The target is a DUF2846 domain-containing protein from Alphaproteobacteria.

Target sequence: MRKLLVAVALLMLAGCSENSVWWKANNAWGTGTFPVSNPGQAALYIVREPAQPDAPPINITMGRQPVGSIVSPNYMRLDLAPKLYDLRAYGPQSNSELIITVAPGQTRFFLAQLTPNGGAELLELSQEQGRKLARKGERLYTPEIDASTDGS

Starting minibinder sequence: HLSPEERLEILREAVLAGIATVFEEKGVKQESAREVLDLIDDGKLDKKALEDINAILSEPDSEKRAERLFDYFEENFGIKVETN

All structures and binding effects described here were computed, and none was measured.

## Mutant 1: Ile10Ala

The first replacement shortened Ile10, a residue in helix 1 of the binder with no steady contact with the target. Ile10Ala improved predicted affinity over the starting design, and this mutant became the reference, the design on which further replacements were made and judged. Ala10 made no steady contact either, so the contacts did not explain the gain.

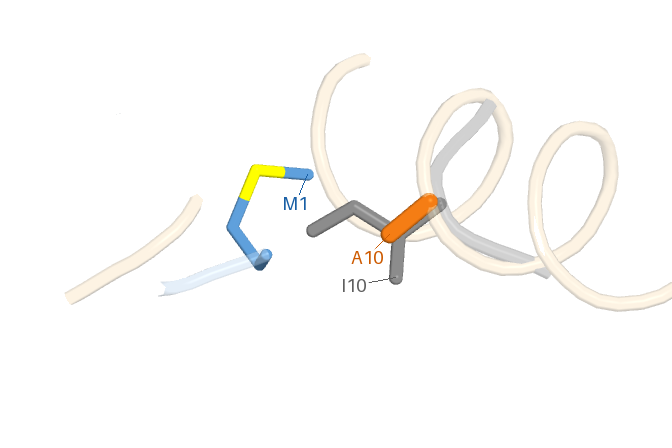
Ile10Ala and target Met1, with the old side chain in gray, the new one in orange and the target residue in blue. Each close-up shows one of several predicted models, with close polar atoms joined by dashes; the discussion ignores those that don't recur across predictions.

## Mutant 2: Thr21Trp/Gln30Phe/Arg34His

In helix 1, Thr21 grazed target Ala103 and Pro104. In helix 2, Gln30 and Arg34 both rested against target Ile99, with Gln30 hydrogen-bonding to its backbone. Arg34 also formed salt bridges with target Asp86 and Glu97, near the like charge of target Arg88.

Introducing Thr21Trp/Gln30Phe/Arg34His sharply lowered predicted affinity, and the reference stood. The mutant could not be placed reliably on the target. Lost polar bonds and the bulk of the new rings were plausible causes, but no single replacement could be blamed.

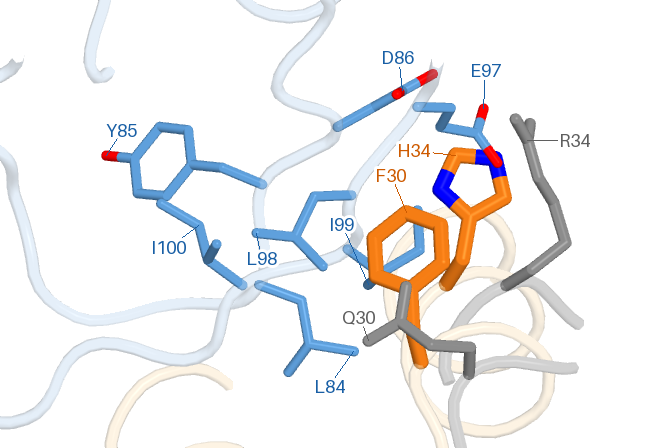
Arg34His and Gln30Phe overlaid on the reference pose, with target Leu84 to Asp86 and Glu97 to Ile100.

## Mutant 3: Glu24Ser

Glu24, in helix 1, made a hydrogen bond to target Thr101 and a salt bridge with target Arg108. Bearing Glu24Ser, the binder was predicted to bind more strongly, and it became the new reference.

Ser24 only brushed target Thr101 and Gln106, so the gain came despite the loss of both bonds. One possible reading is that glutamate cost more to immobilize and strip of water than its bonds repaid, whereas serine offered these polar neighbors a compact hydroxyl.

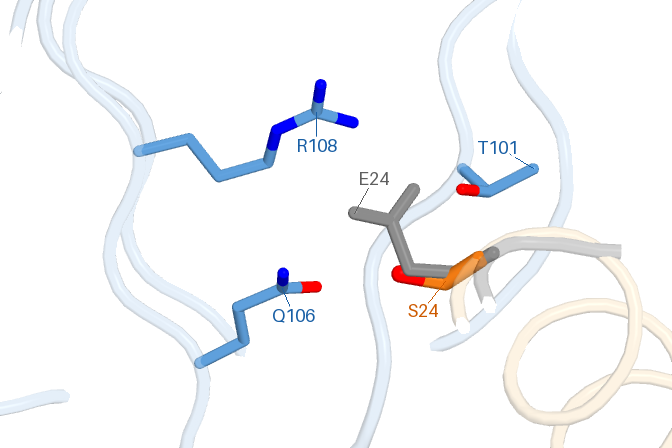
Glu24Ser with target Thr101, Gln106 and Arg108.

## Mutant 4: Ala55Glu

Ala55 sat in helix 3, without a lasting contact with the target. The Ala55Glu mutant was expected to bind on par with the reference and was not carried forward. Glu55 found no partner on the target, which probably explains why the added charge mattered so little.

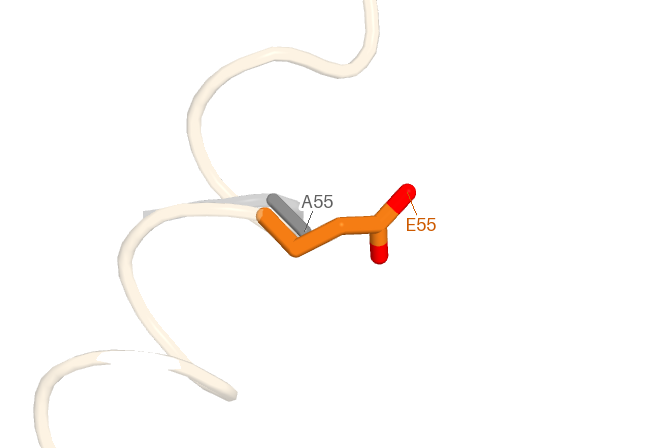
Ala55Glu, with no target residue near enough to draw.

## Mutant 5: Ala17Val

The methyl group of Ala17, in helix 1, lay against Pro82 in a target loop. Ala17Val greatly weakened predicted affinity, so alanine stayed.

No dependable binding arrangement emerged for the mutant. Valine branches right next to the backbone and may have been too wide for the space beside the proline. It is also less comfortable in a helix than alanine.

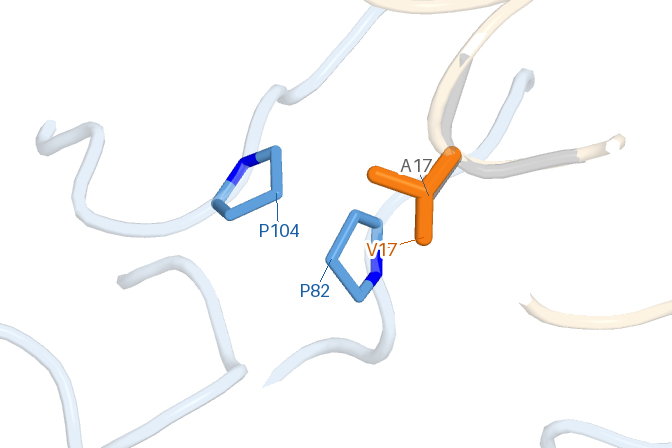
Ala17Val overlaid on the reference pose, with target Pro82 and Pro104.

## Mutant 6: Phe23Tyr

Phe23, also in helix 1, leaned on Leu84 in a target strand. Introducing Phe23Tyr lowered computed affinity by a wide margin, and the replacement was dropped.

The mutant's position on the target was uncertain. Tyrosine differs from phenylalanine only by a hydroxyl, which suggests that this spot lacked either the room or a hydrogen-bonding partner for that group.

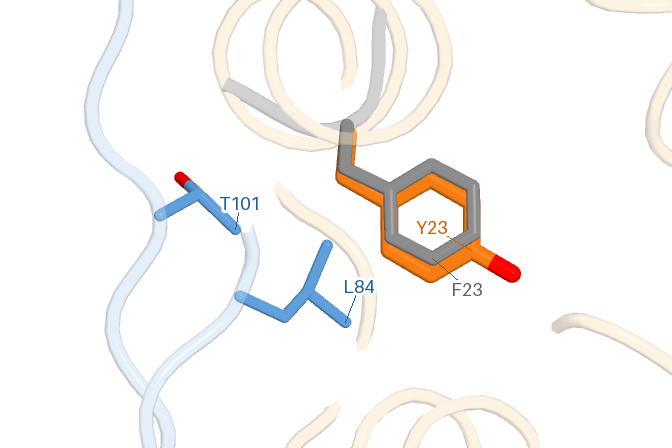
Phe23Tyr with target Leu84 and Thr101.

## Mutant 7: Arg34Met

Arg34 lay against target Asp86 and Ile99 and formed salt bridges with Asp86 and Glu97, with target Arg88 close by. With Arg34Met, the binder was predicted to bind far less strongly, and the reference kept its arginine.

This mutant had no convincing placement on the target. Methionine preserves much of arginine's long, flexible stem but carries no charge. The likely lesson is that pairing with the target's acidic residues mattered more than any repulsion from Arg88.

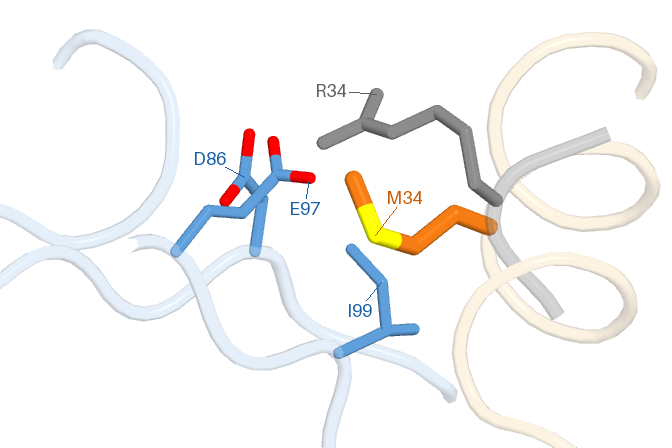
Arg34Met overlaid on the reference pose, with target Asp86, Glu97 and Ile99.

## Mutant 8: Phe23Val

This replacement exchanged the ring of Phe23, which rested on target Leu84, for a smaller hydrophobic group. The Phe23Val mutant was expected to show much weaker binding than the reference and was set aside.

Val23 touched target Thr101 instead of Leu84, and binder Ala20 also gained contact with Thr101. Those contacts apparently could not make up for the ring. Together with the tyrosine result, this suggested that position 23 needed both the reach and the nonpolar tip of phenylalanine.

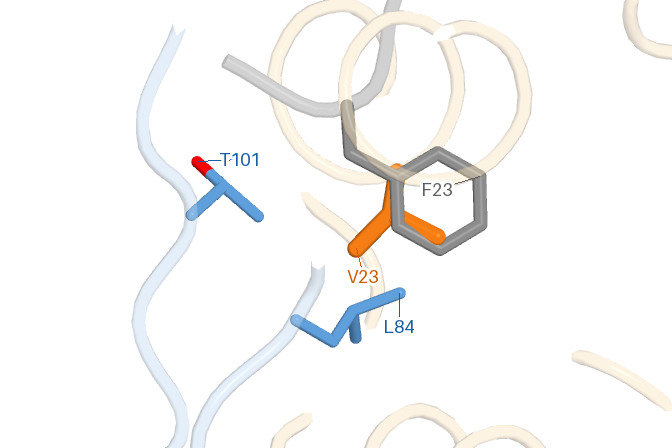
Phe23Val with target Leu84 and Thr101.

## Mutant 9: Asp42Asn

Asp42, in helix 2, made glancing contact with Gly151 near the end of the target chain. Asp42Asn left predicted affinity about where it was, and the reference was unchanged. Asn42 had no steady target contact, so neither the charge nor that light touch seemed to contribute much.

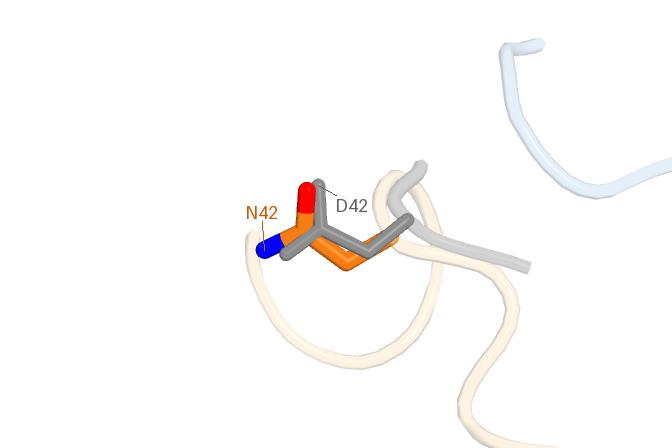
Asp42Asn, with no target residue close enough to be shown.

## Mutant 10: Ser24Leu

Ser24 sat in light contact with target Thr101 and Gln106. Introducing Ser24Leu cut modelled affinity steeply, so serine was retained.

Leu24 skimmed target Thr101, Ala103, Gln106 and Arg108 without settling against any of them. Elsewhere, binder Arg34 was no longer close to target Arg88, but that did not rescue the mutant. A bulky hydrophobic side chain was probably a poor match for this mostly polar patch.

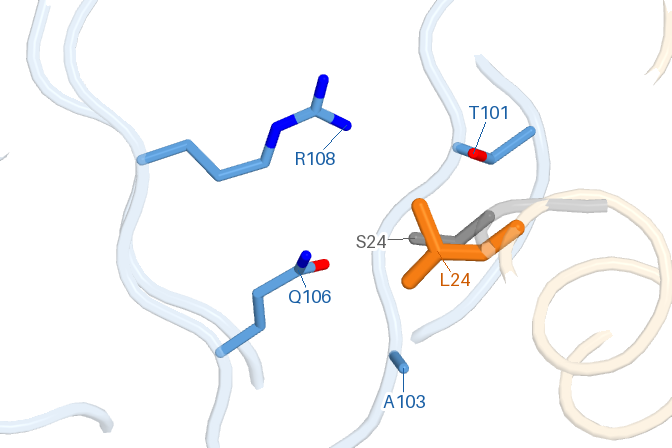
Ser24Leu with target Thr101, Ala103, Gln106 and Arg108.

## Mutant 11: Thr21Ile

Thr21 only just reached Ala103 and Pro104 in a target loop. Carrying Thr21Ile, the binder was predicted to bind much less strongly, and the reference stood.

Ile21 actually made fuller contact with both loop residues, and binder Gln30 gained contact with target Leu98. The contacts therefore did not account for the loss. Threonine's hydroxyl or smaller size may have mattered more than the extra packing.

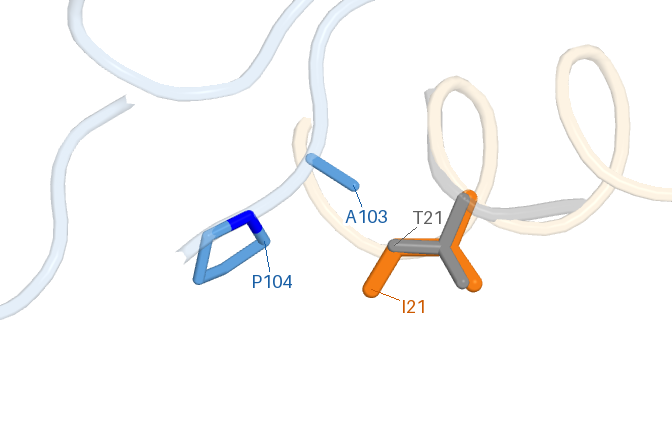
Thr21Ile with target Ala103 and Pro104.

## Mutant 12: Ser24Ala

This replacement removed just the hydroxyl from Ser24, beside target Thr101 and Gln106. The Ser24Ala mutant was expected to bind far more weakly than the reference and was not kept.

Ala24 still grazed Thr101 but no longer reached Gln106. Small size alone was evidently not enough. With glutamate, leucine and alanine all trailing serine, the position appeared to favor a short, neutral side chain able to form a hydrogen bond.

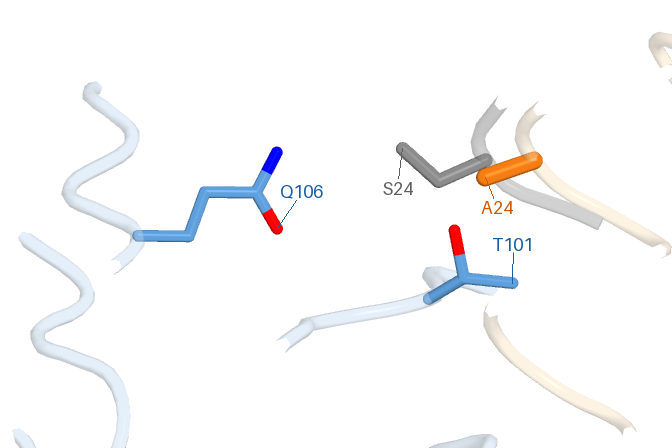
Ser24Ala with target Thr101 and Gln106.

## Mutant 13: Val36Leu

Val36, in helix 2, lightly touched target Leu84. Val36Leu left computed affinity essentially as it was, and valine stayed. The longer Leu36 sat more fully against Leu84, so the position seemed to accept either hydrophobic residue without rewarding the closer fit.

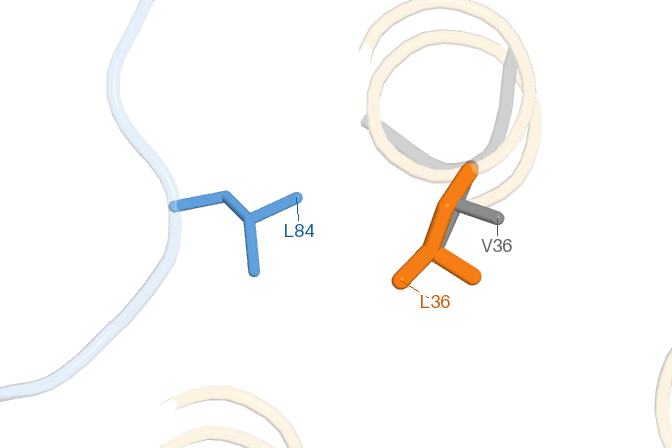
Val36Leu with target Leu84.

## Mutant 14: Ala14Lys

Ala14, in helix 1, had no persistent contact with the target. Introducing Ala14Lys raised predicted affinity, and the mutant took over as the reference.

Lys14 had no persistent contact either, leaving the gain unexplained at the interface. An effect on the binder's charge balance or on its helix is possible, but remains a guess.

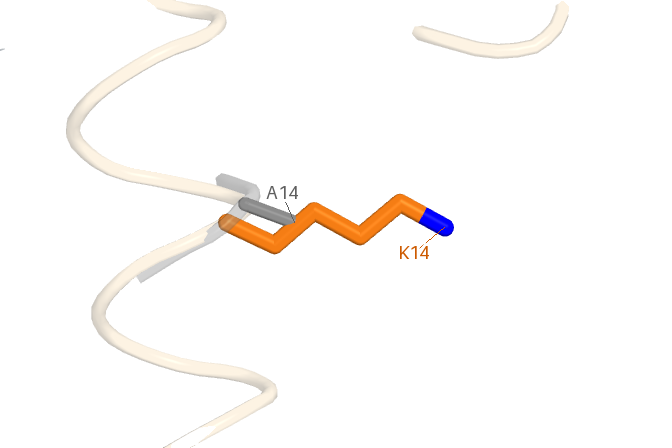
Ala14Lys, with no target residue near enough to appear.

## Mutant 15: Ala33Lys/Glu63Lys/Phe70Ala

Ala33, in helix 2, rested on target Ile99, while Glu63 and Phe70, in helix 4, had no steady target contacts. Bearing Ala33Lys/Glu63Lys/Phe70Ala, the binder was predicted to bind more strongly, and all three replacements entered the reference.

Lys33 lay against target Leu84 and Ile99 and hydrogen-bonded to the Ile99 backbone. Lysine suits such a site because its hydrocarbon stem can cover nonpolar side chains while its amino group reaches a backbone carbonyl. Lys63 and Ala70 gained no steady contacts, but they could have acted through charge or the binder's fold, so the credit belongs to the set.

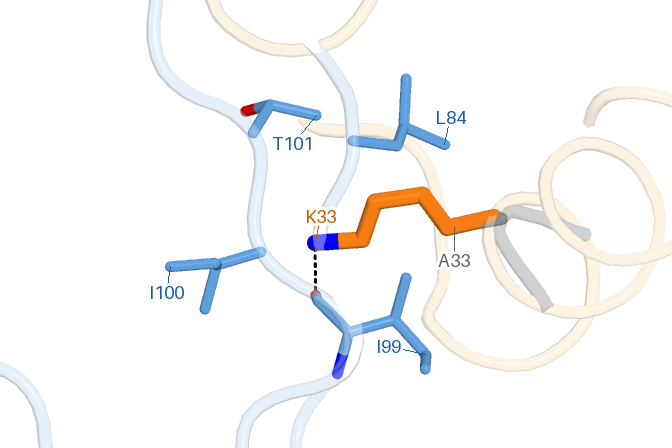
Ala33Lys with target Leu84, Ile99, Ile100 and Thr101.

## Mutant 16: Gln30Asp

Gln30 lay along target Leu98 and Ile99 and hydrogen-bonded to the Ile99 backbone. The Gln30Asp mutant was expected to show weaker binding than the reference, so glutamine remained.

Asp30 only brushed those residues, and the hydrogen bond was gone. Aspartate was probably too short to reach the strand properly, and its charged carboxylate cannot donate a hydrogen bond as glutamine's amide can.

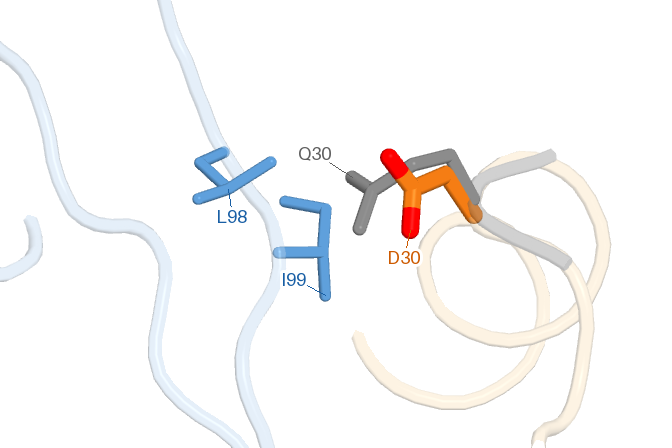
Gln30Asp with target Leu98 and Ile99.

## Mutant 17: Leu16Phe

Leu16, in helix 1, sat against target Lys83. Leu16Phe made no clear difference to predicted affinity and was not adopted. Phe16 leaned on target Thr149 instead, apparently trading one contact for another of similar worth.

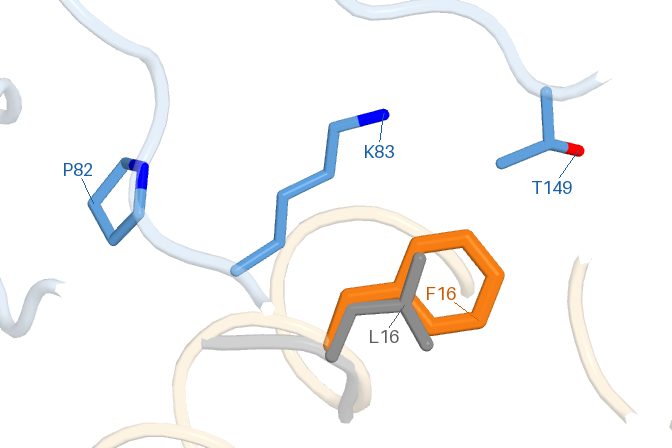
Leu16Phe with target Pro82, Lys83 and Thr149.

## The final design

The best design overall was mutant 15, which carried Ile10Ala/Ala14Lys/Glu24Ser/Ala33Lys/Glu63Lys/Phe70Ala. Its predicted binding was far better than that of the starting design, and its interface was modelled with confidence.

Final sequence: HLSPEERLEALREKVLAGIATVFSEKGVKQESKREVLDLIDDGKLDKKALEDINAILSEPDSKKRAERLADYFEENFGIKVETN

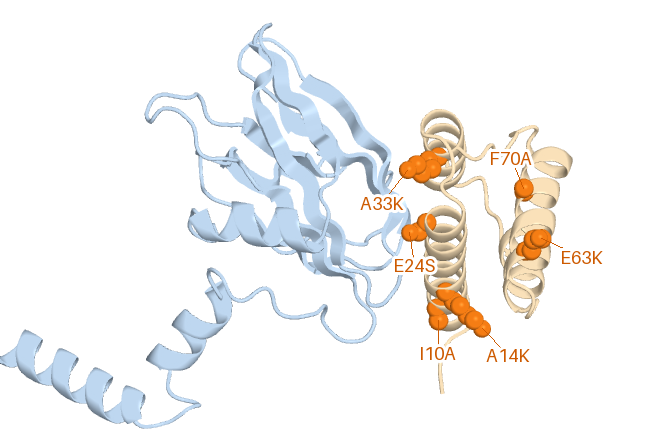
The whole final complex, with the target in pale blue, the binder in pale orange and the side chains that differ from the start as orange spheres.

## What this target wants

The predictions favored a binder that laid helices 1 and 2 against the target strands containing Leu84 and Ile99 and their neighboring loops. In helix 1, they favored a small Ala17 against target Pro82, an aromatic, nonpolar Phe23 on target Leu84, and a modestly sized Thr21 beside target Ala103. Position 24 did best as serine, which hydrogen-bonded to target Gln106 in the final model. Leu16 and Ala20 covered target Lys83, and Arg12 met target Thr149, although positions 12 and 20 were never varied.

In helix 2, the predictions favored long side chains with polar tips. Gln30 and Lys33 both lay against target Ile99 and bonded to its backbone, though Lys33 was never tested alone. Arg34 supplied a positive charge for target Glu97. Hydrophobic residues completed this face, with valine or leucine at position 36 beside target Leu84, and the unvaried Leu37 across target Leu84, Tyr85, Asp86 and Ile99.

The predictions argued against extra bulk at binder positions 17 and 21, a hydroxyl or a smaller side chain at 23, a nonpolar or long acidic residue at 24, a short acid at 30, and loss of the charge at 34. They did not reliably reward extra contact, and they sometimes favored replacements that had no steady contact with the target at all.